Designing a minibinder for TM1367-like cyclophilin

The target is a cyclophilin TM1367-like domain-containing protein, and the sequence used may be one domain of it.

Target sequence: MKITIAIEDEEFAATFTKEFSPKTVEKIVDSLPIESEVMTWGDEVYFDIPVEMEEENAKETVSKGDLGYWPAGRTLCIFYGKTPLSESEENIIPASAVNIVGRIAEPDRLKRIDPKGGERIRVSEWY

The starting binder: MAEEVKEIVDYLRKNIPPAKALDITMIMMRAIRKYVPKDSVEGNKAFEILSDFQDELVEKIKQ

Modelled complex:
């Protein structure tokens, strides 16, 4: 499913995929559009979403560009580089396991924007 | 609120495994940003205490 992720005035193309966490993805899609506020942790943004979901094939490592859902925090996460736990961009380690739900285009552009926390974020269907 | 957060951090450091304490710490930091006015002196002190503890936990986990 094609979606738009907007951080303030910066839009990113993204996709949800049911390959790993189909029930999580369905709940997120049913909640669109989502508006929230960015938090950061290294080269990760995360934000509250109105979705409660347990672990669903959760992964302890992720790839640059992954979208993940963090069950304990009830947040959607965008990984665009190293977290503080990561030794490289080739093996990104979230704080705890996440349900993989999709990918964002242009993760290097997100890194260059360098969000600081507090930015408005919107997730919506792509038109 | 800063004093209460310092007491919680002391409890987490002593009693909770670092990885789980990190999850709890990040949840508390997000709650402060969501519910506490950004110009609150007590809120900003509490956030700094949690941010410092987050860094401490990351270093422990990487060992």
């Amino acid at each position: 499913m094609k979606i738009t992720i907007a951080i303030e005035d910066e839009e990113f193309a993204a996709t949800f995929t049911k390959e790993f966490s189909p029930k999580t993805v369905e709940k997120i899609v049913d909640s669109l559009p989502i508006e929230s506020e960015v938090m950061t942790w290294g080269d990760e943004v995360y934000f509250d979403i109105p979705v409660e979901m347990e672990e669903e094939n959760a992964k302890e490592t992720v790839s640059k560009g992954d979208l993940g859902y963090w069950p304990a925090g009830r947040t959607l996460c965008i990984f665009y580089g190293k977290t503080p736990l990561s030794e490289s961009e080739e093996n990104i380690i979230p704080a705890s396991a996440v349900n993989i739900v999709g990918r964002i285009a242009e993760p290097d552009r997100l890194k260059r924007i360098d969000p600081k926390g507090g930015e408005r974020i919107r997730v919506s269907e792509w038109y | 609120m800063a004093e209460e957060v310092k007491e919680i951090v002391d409890y987490l450091r002593k009693n909770i495994p670092p990885a789980k304490a990190l999850d709890i710490t990040m949840i508390m930091m997000r709650a402060i940003r969501k519910y506490v006015p950004k110009d609150s002196v007590e809120g900003n002190k509490a956030f700094e205490i949690l941010s410092d503890f987050q860094d401490e936990l990351v270093e422990k986990i990487k060992q």

The target's site includes strands bearing Met39, the aromatic Trp41, Tyr46 and Trp70, and the acidic Glu37 and Asp48. Helical Ala72 and Gly73 and loops containing Pro84 to Glu87, Ala95 and Ser96 also contribute. The binder meets them mainly with its second and third helices.

All structures and binding outcomes here are computed predictions, not measurements. Every replacement is in the binder, and each mutant is built from and compared with the reference, the best design so far.

Q: Asp23, in the second helix, rests against target Trp70 and hydrogen-bonds to Ser96. What does Asp23Ser do?

A: Predicted binding is essentially unchanged, and the reference stays. Serine only grazes target Trp70, Ala95 and Ser96, suggesting that aspartate's contacts bring little net benefit.

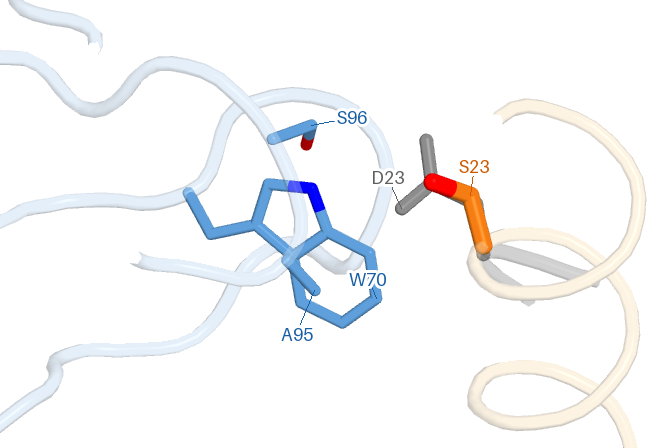
Asp23Ser beside target Trp70, Ala95 and Ser96, with the old side chain gray, the new one orange and target residues blue. Only one of the repeated predictions is pictured each time, with dashes for its possible hydrogen bonds; a bond that most other predictions lack is treated as absent in the text.

Q: Ile61, in the third helix, touches target Leu85. How does Ile61Thr fare?

A: It scores below the reference. Threonine still reaches that leucine, but being smaller and more polar, probably covers it less well.

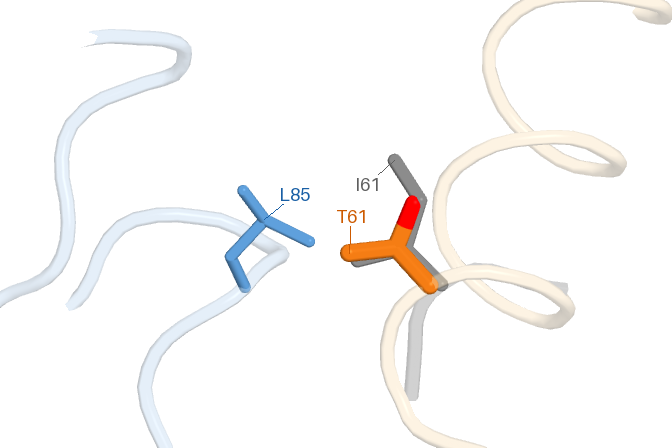
Ile61Thr beside target Leu85.

Q: In the second helix, Met26 lies against target Trp41, Tyr46 and Ala95, and Ile27 against target Trp70 and Ala72. What about Met26Ala/Ile27Met?

A: Predicted binding is reduced, and the binder cannot be placed reliably. Alanine may leave a gap among the aromatic rings, though either replacement could be responsible.

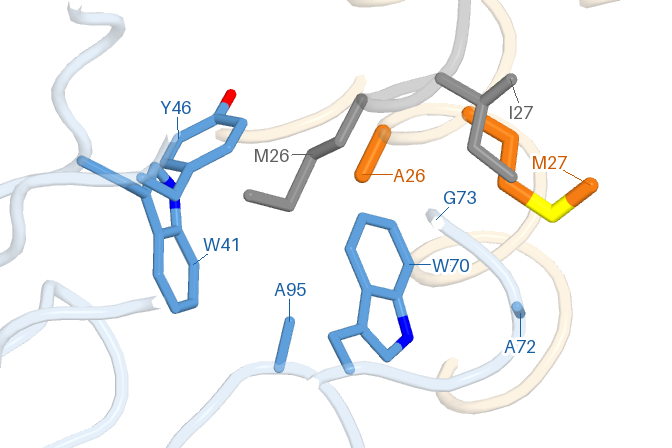
Met26Ala/Ile27Met with target Trp41, Tyr46, Trp70 and Ala72.

Q: Asp23 meets target Trp70 and Ser96, while the third helix's Val41 has no lasting target contact. What follows from Asp23Glu/Val41Pro?

A: The mutant scores above the reference and takes its place. Glu23 keeps the hydrogen bond to target Ser96 and contacts Ala72 instead of Trp70, while binder Pro41 stays off the interface. Glutamate's reach may help, or proline may stiffen the binder; their effects are not separated.

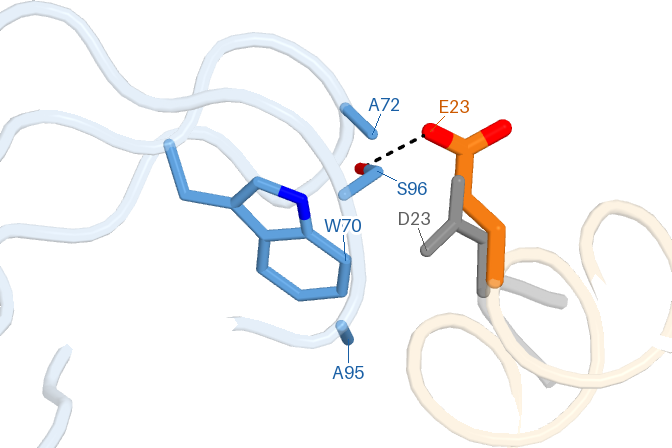
Asp23Glu with target Trp70, Ala72 and Ser96.

Q: Glu23 contacts target Ala72 and Ser96. Along the same helix, Arg30 touches target Met39, salt-bridges Asp48 and hydrogen-bonds to the Gly73 backbone. What does Glu23Gln/Arg30Trp do?

A: It is predicted to impair binding severely. Glutamine touches target Ser96 and tryptophan touches target Asp48, but the hydrogen bonds and salt bridge vanish. Those losses, or tryptophan's rigid bulk, may explain the drop.

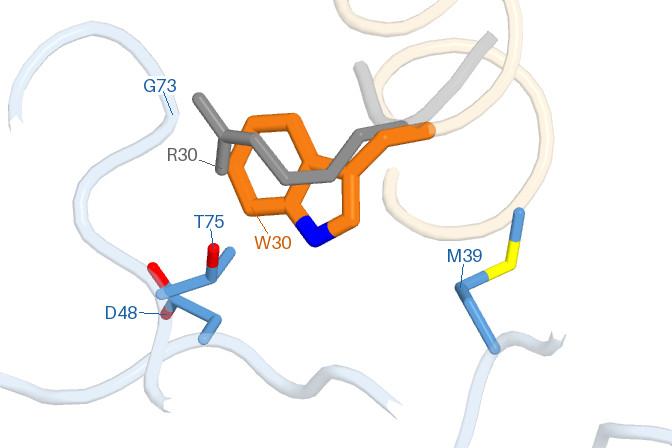
Arg30Trp with target Met39, Asp48 and Gly73.

Q: Glu23 meets target Ala72 and Ser96. In the third helix, Phe47 touches target Met39, while Lys62 hydrogen-bonds to the target's Pro84 backbone, lies on Leu85 and salt-bridges Glu87. How does Glu23Asp/Phe47Leu/Lys62Arg compare?

A: It scores far below the reference. Asp23 keeps only its bond to target Ser96, Leu47 loses steady contact, and Arg62 trades the salt bridge for a hydrogen bond to the target's Ser86 backbone. Several losses probably add up.

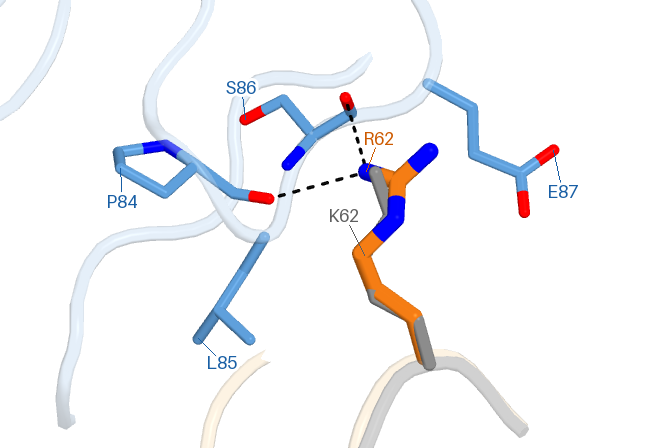
Lys62Arg with target Pro84, Leu85, Ser86 and Glu87.

Q: Ala19, in the second helix, has no regular target partner, while Glu23 meets target Ala72 and Ser96. What about Ala19Lys/Glu23Asp?

A: Predicted binding is reduced. Lys19 brushes target Glu60 and Ala95, and Asp23 shifts from target Ala72 to Trp70, keeping its hydrogen bond. This fits a preference for glutamate, although the lysine could also be responsible.

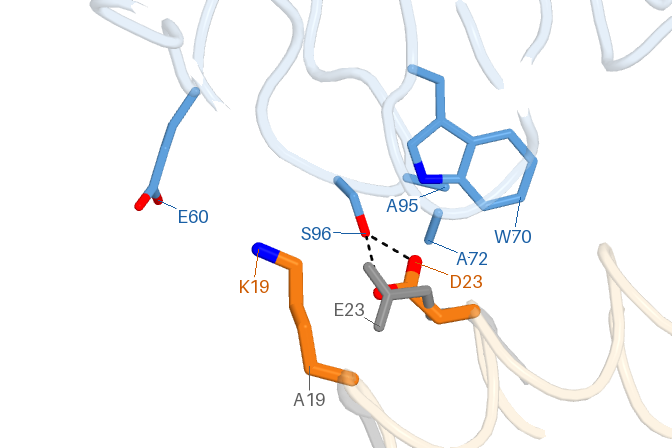
Ala19Lys/Glu23Asp with target Glu60, Trp70, Ala72 and Ser96.

Q: Leu22, in the second helix, touches target Trp41, Leu85 and Ala95. Binder Ile61 meets target Leu85, and Lys62 meets target Pro84, Leu85 and Glu87. What does Leu22Arg/Ile61Arg/Lys62Arg do?

A: Predicted binding falls sharply, with no dependable placement. Charged arginines are probably poor substitutes for leucine and isoleucine against this nonpolar surface.

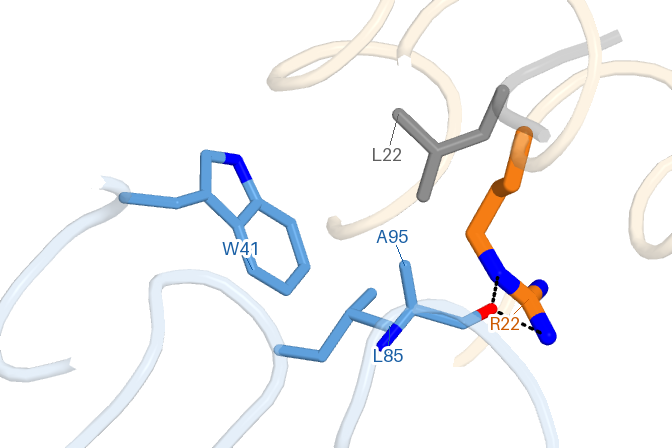
Leu22Arg with target Trp41, Leu85 and Ala95.

Q: Ile27 touches target Ala72, Arg30 meets target Met39 and Gly73, and the second helix's Arg30 and Lys34 both salt-bridge target Asp48. How does Ile27Ala/Arg30Met/Lys34Gln fare?

A: Predicted binding is improved, making this the reference. Met30 settles against target Met39, Tyr46, Phe47 and Thr75. Gln34 touches target Asp48, and Ala27 makes only faint contacts. Flexible, nonpolar methionine plausibly gains more than the salt bridges provided, since burying charge is costly, but it is not tested alone.

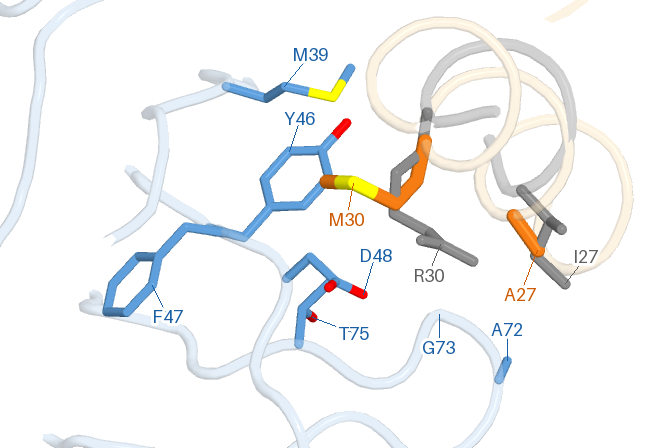
Ile27Ala/Arg30Met with target Met39, Tyr46, Ala72 and Thr75.

Q: Met26 sits among target Trp41, Tyr46, Trp70 and Ala95, while Lys62 meets target Pro84, Leu85 and Glu87. What about Met26Tyr/Lys62Asn?

A: It scores far below the reference, and its position on the target is uncertain. Tyrosine may crowd the aromatic pocket, and asparagine may be too short to cover target Leu85.

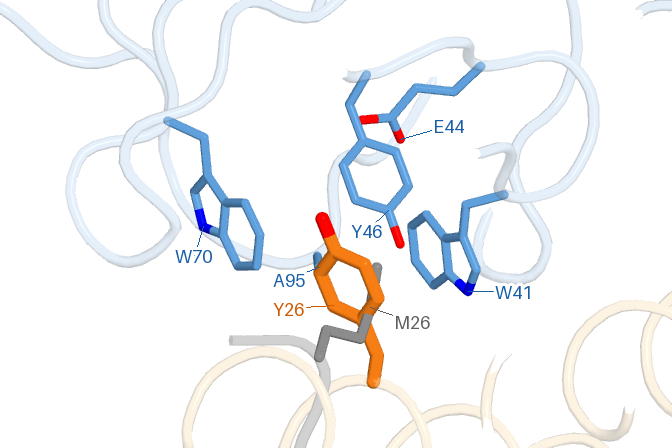
Met26Tyr with target Trp41, Tyr46, Trp70 and Ala95.

Q: Ala27 skims target Trp70, Ala72 and Gly73. What follows from Ala27Ile?

A: It is predicted to improve binding and becomes the reference. Isoleucine sits against target Ala72 and Gly73, probably filling space that alanine leaves open. The earlier gain therefore seems to come from Arg30Met/Lys34Gln, despite the alanine.

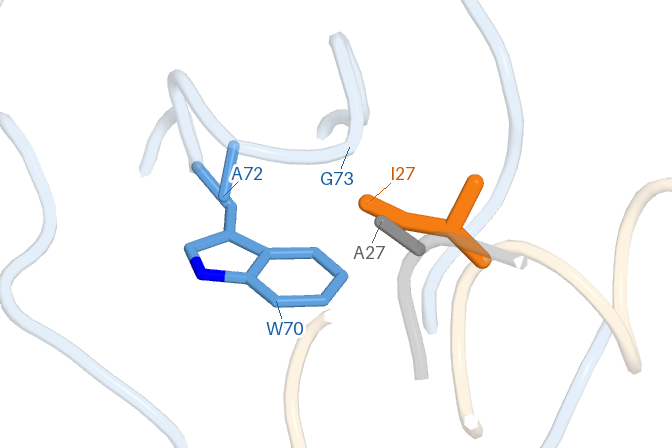
Ala27Ile with target Trp70, Ala72 and Gly73.

Q: Leu22 rests on target Trp41 and Ala95, and Met29, on the same helix, grazes target Met39. How does Leu22Phe/Met29Val compare?

A: Predicted binding is greatly reduced, and no trustworthy arrangement emerges. Phenylalanine may be too bulky here, or branched valine may weaken the helix.

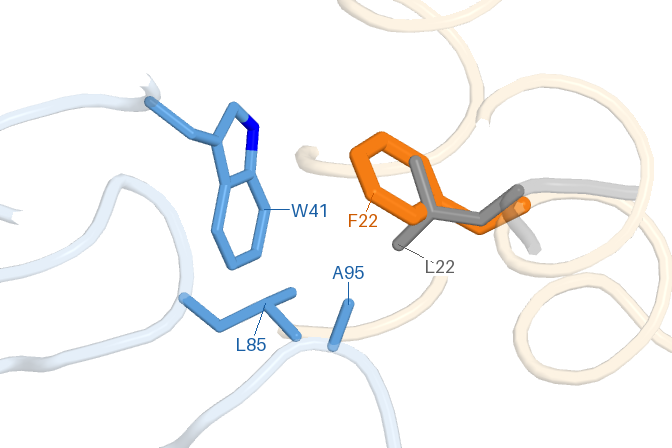
Leu22Phe with target Trp41, Leu85 and Ala95.

Q: Met26 fills the aromatic pocket, Met29 grazes target Met39, and Lys38, in a binder loop, salt-bridges target Glu37. What does Met26Gln/Met29Val/Lys38Arg do?

A: It is predicted to impair binding heavily. Gln26 retains only target Trp70, and Val29 brushes target Tyr46. Arg38 keeps the bridge and adds contacts with target Val38 and Gly118. Polar glutamine probably suits the pocket poorly, though its effect is not isolated.

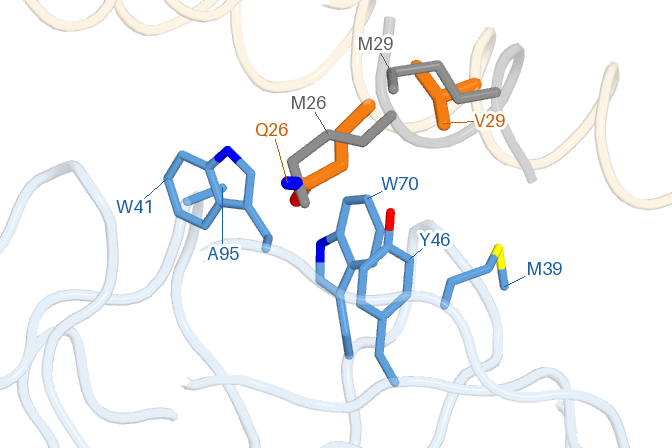
Met26Gln/Met29Val with target Met39, Trp41, Tyr46 and Trp70.

Q: With Met26 in that pocket, Gln34 skimming target Asp48 and Lys38 paired with target Glu37, how does Met26Val/Gln34Ala/Lys38Arg fare?

A: The mutant scores below the reference. Val26 keeps target Tyr46 and Trp70 but loses Trp41 and Ala95. Ala34 has no lasting contact, and Arg38 preserves the bridge. Valine may be too short, although the other replacements could contribute.

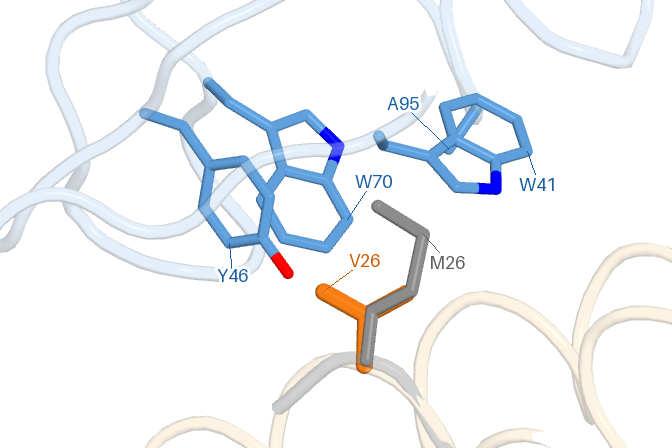
Met26Val with target Trp41, Tyr46, Trp70 and Ala95.

Q: Lys62 engages target Pro84, Leu85 and Glu87. What about Lys62Leu?

A: Predicted binding is about the same, and the reference stays. Leucine keeps only the contact with target Leu85, suggesting that nonpolar coverage can stand in for lysine's polar bonds.

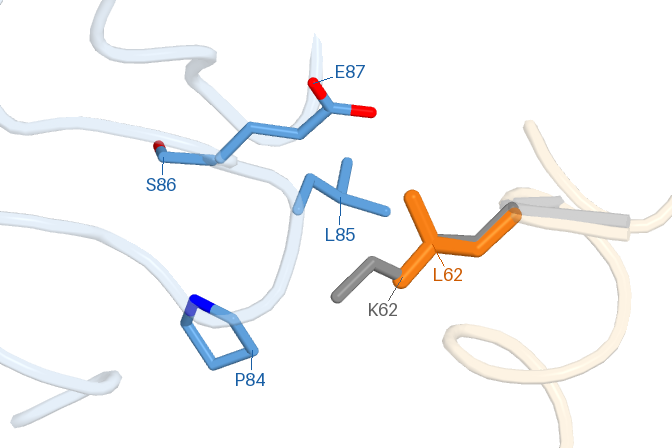
Lys62Leu with target Pro84, Leu85 and Glu87.

Q: Glu23 meets target Trp70, Ala72 and Ser96. Lys38 pairs with target Glu37, and the third helix's Val58 lies on target Pro84 and Leu85. What follows from Glu23Asp/Lys38Ile/Val58Tyr?

A: Predicted binding drops steeply, leaving the binder's placement unresolved. A shorter acid, a lost salt bridge and an oversized ring could each contribute.

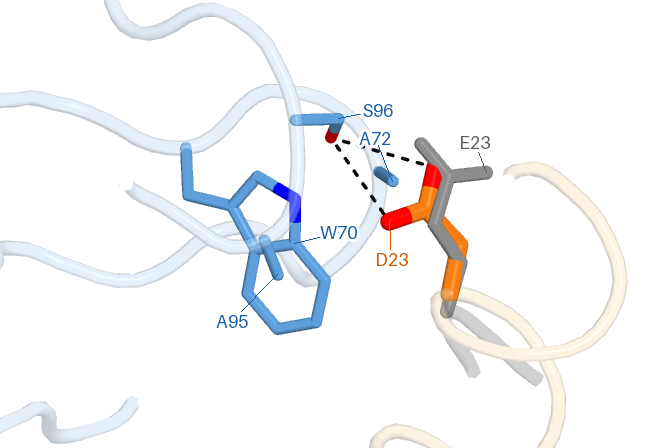
Glu23Asp with target Trp70, Ala72 and Ser96.

Q: Val58 touches target Pro84 and Leu85. What does Val58Phe do?

A: It scores far below the reference and cannot be positioned reliably. There is probably too little room beside this target loop for an aromatic ring.

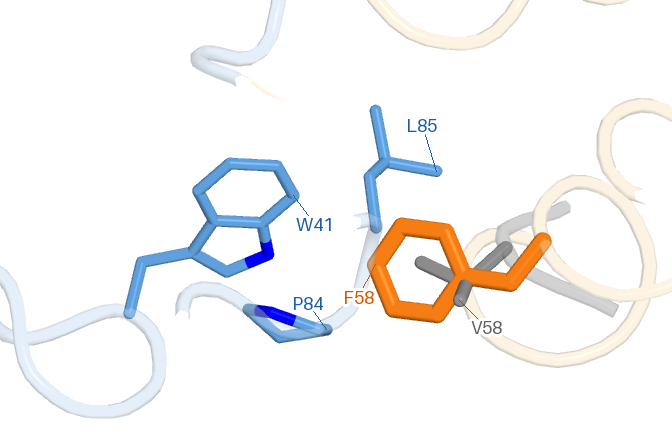
Val58Phe with target Trp41, Pro84 and Leu85.

The best design overall carries Asp23Glu/Arg30Met/Lys34Gln/Val41Pro. It scores far above the start and has a confidently predicted interface.

Final sequence: MAEEVKEIVDYLRKNIPPAKALEITMIMMMAIRQYVPKDSPEGNKAFEILSDFQDELVEKIKQ

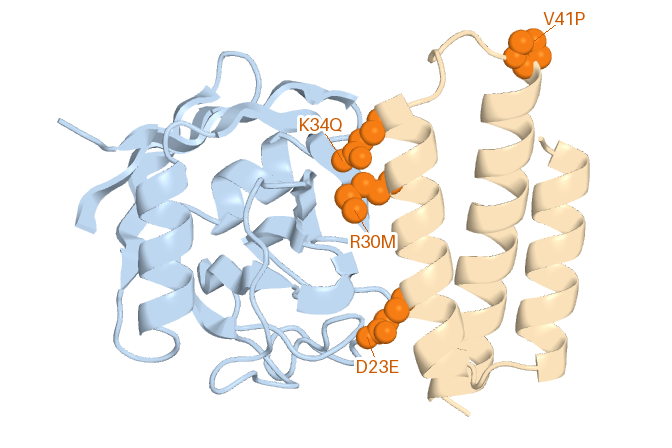
The final complex, with the target pale blue, the binder pale orange and side chains that differ from the start as orange spheres.

The predictions favor a nonpolar face on the binder's second helix: Leu22 against target Trp41, Met26 in the aromatic pocket, Ile27 over target Ala72 and Gly73, and Met30 against target Met39 and Tyr46. Met30 arrives together with Gln34, and Glu23, which hydrogen-bonds to target Ser96, arrives with Pro41, so each pair shares its credit. Binder Arg33 and Phe47 also touch target Met39, Gln54 meets target Trp41, and Lys38 pairs with target Glu37.

Around target Leu85, the predictions favor compact Val58, nonpolar Ile61 and either lysine or leucine at binder position 62. They argue against an aromatic ring at 58, threonine at 61 and alanine at 27. Less directly, since only combined replacements test them, they also discourage bulk or charge at 22, tryptophan at 30, and shorter, polar or aromatic substitutes for Met26.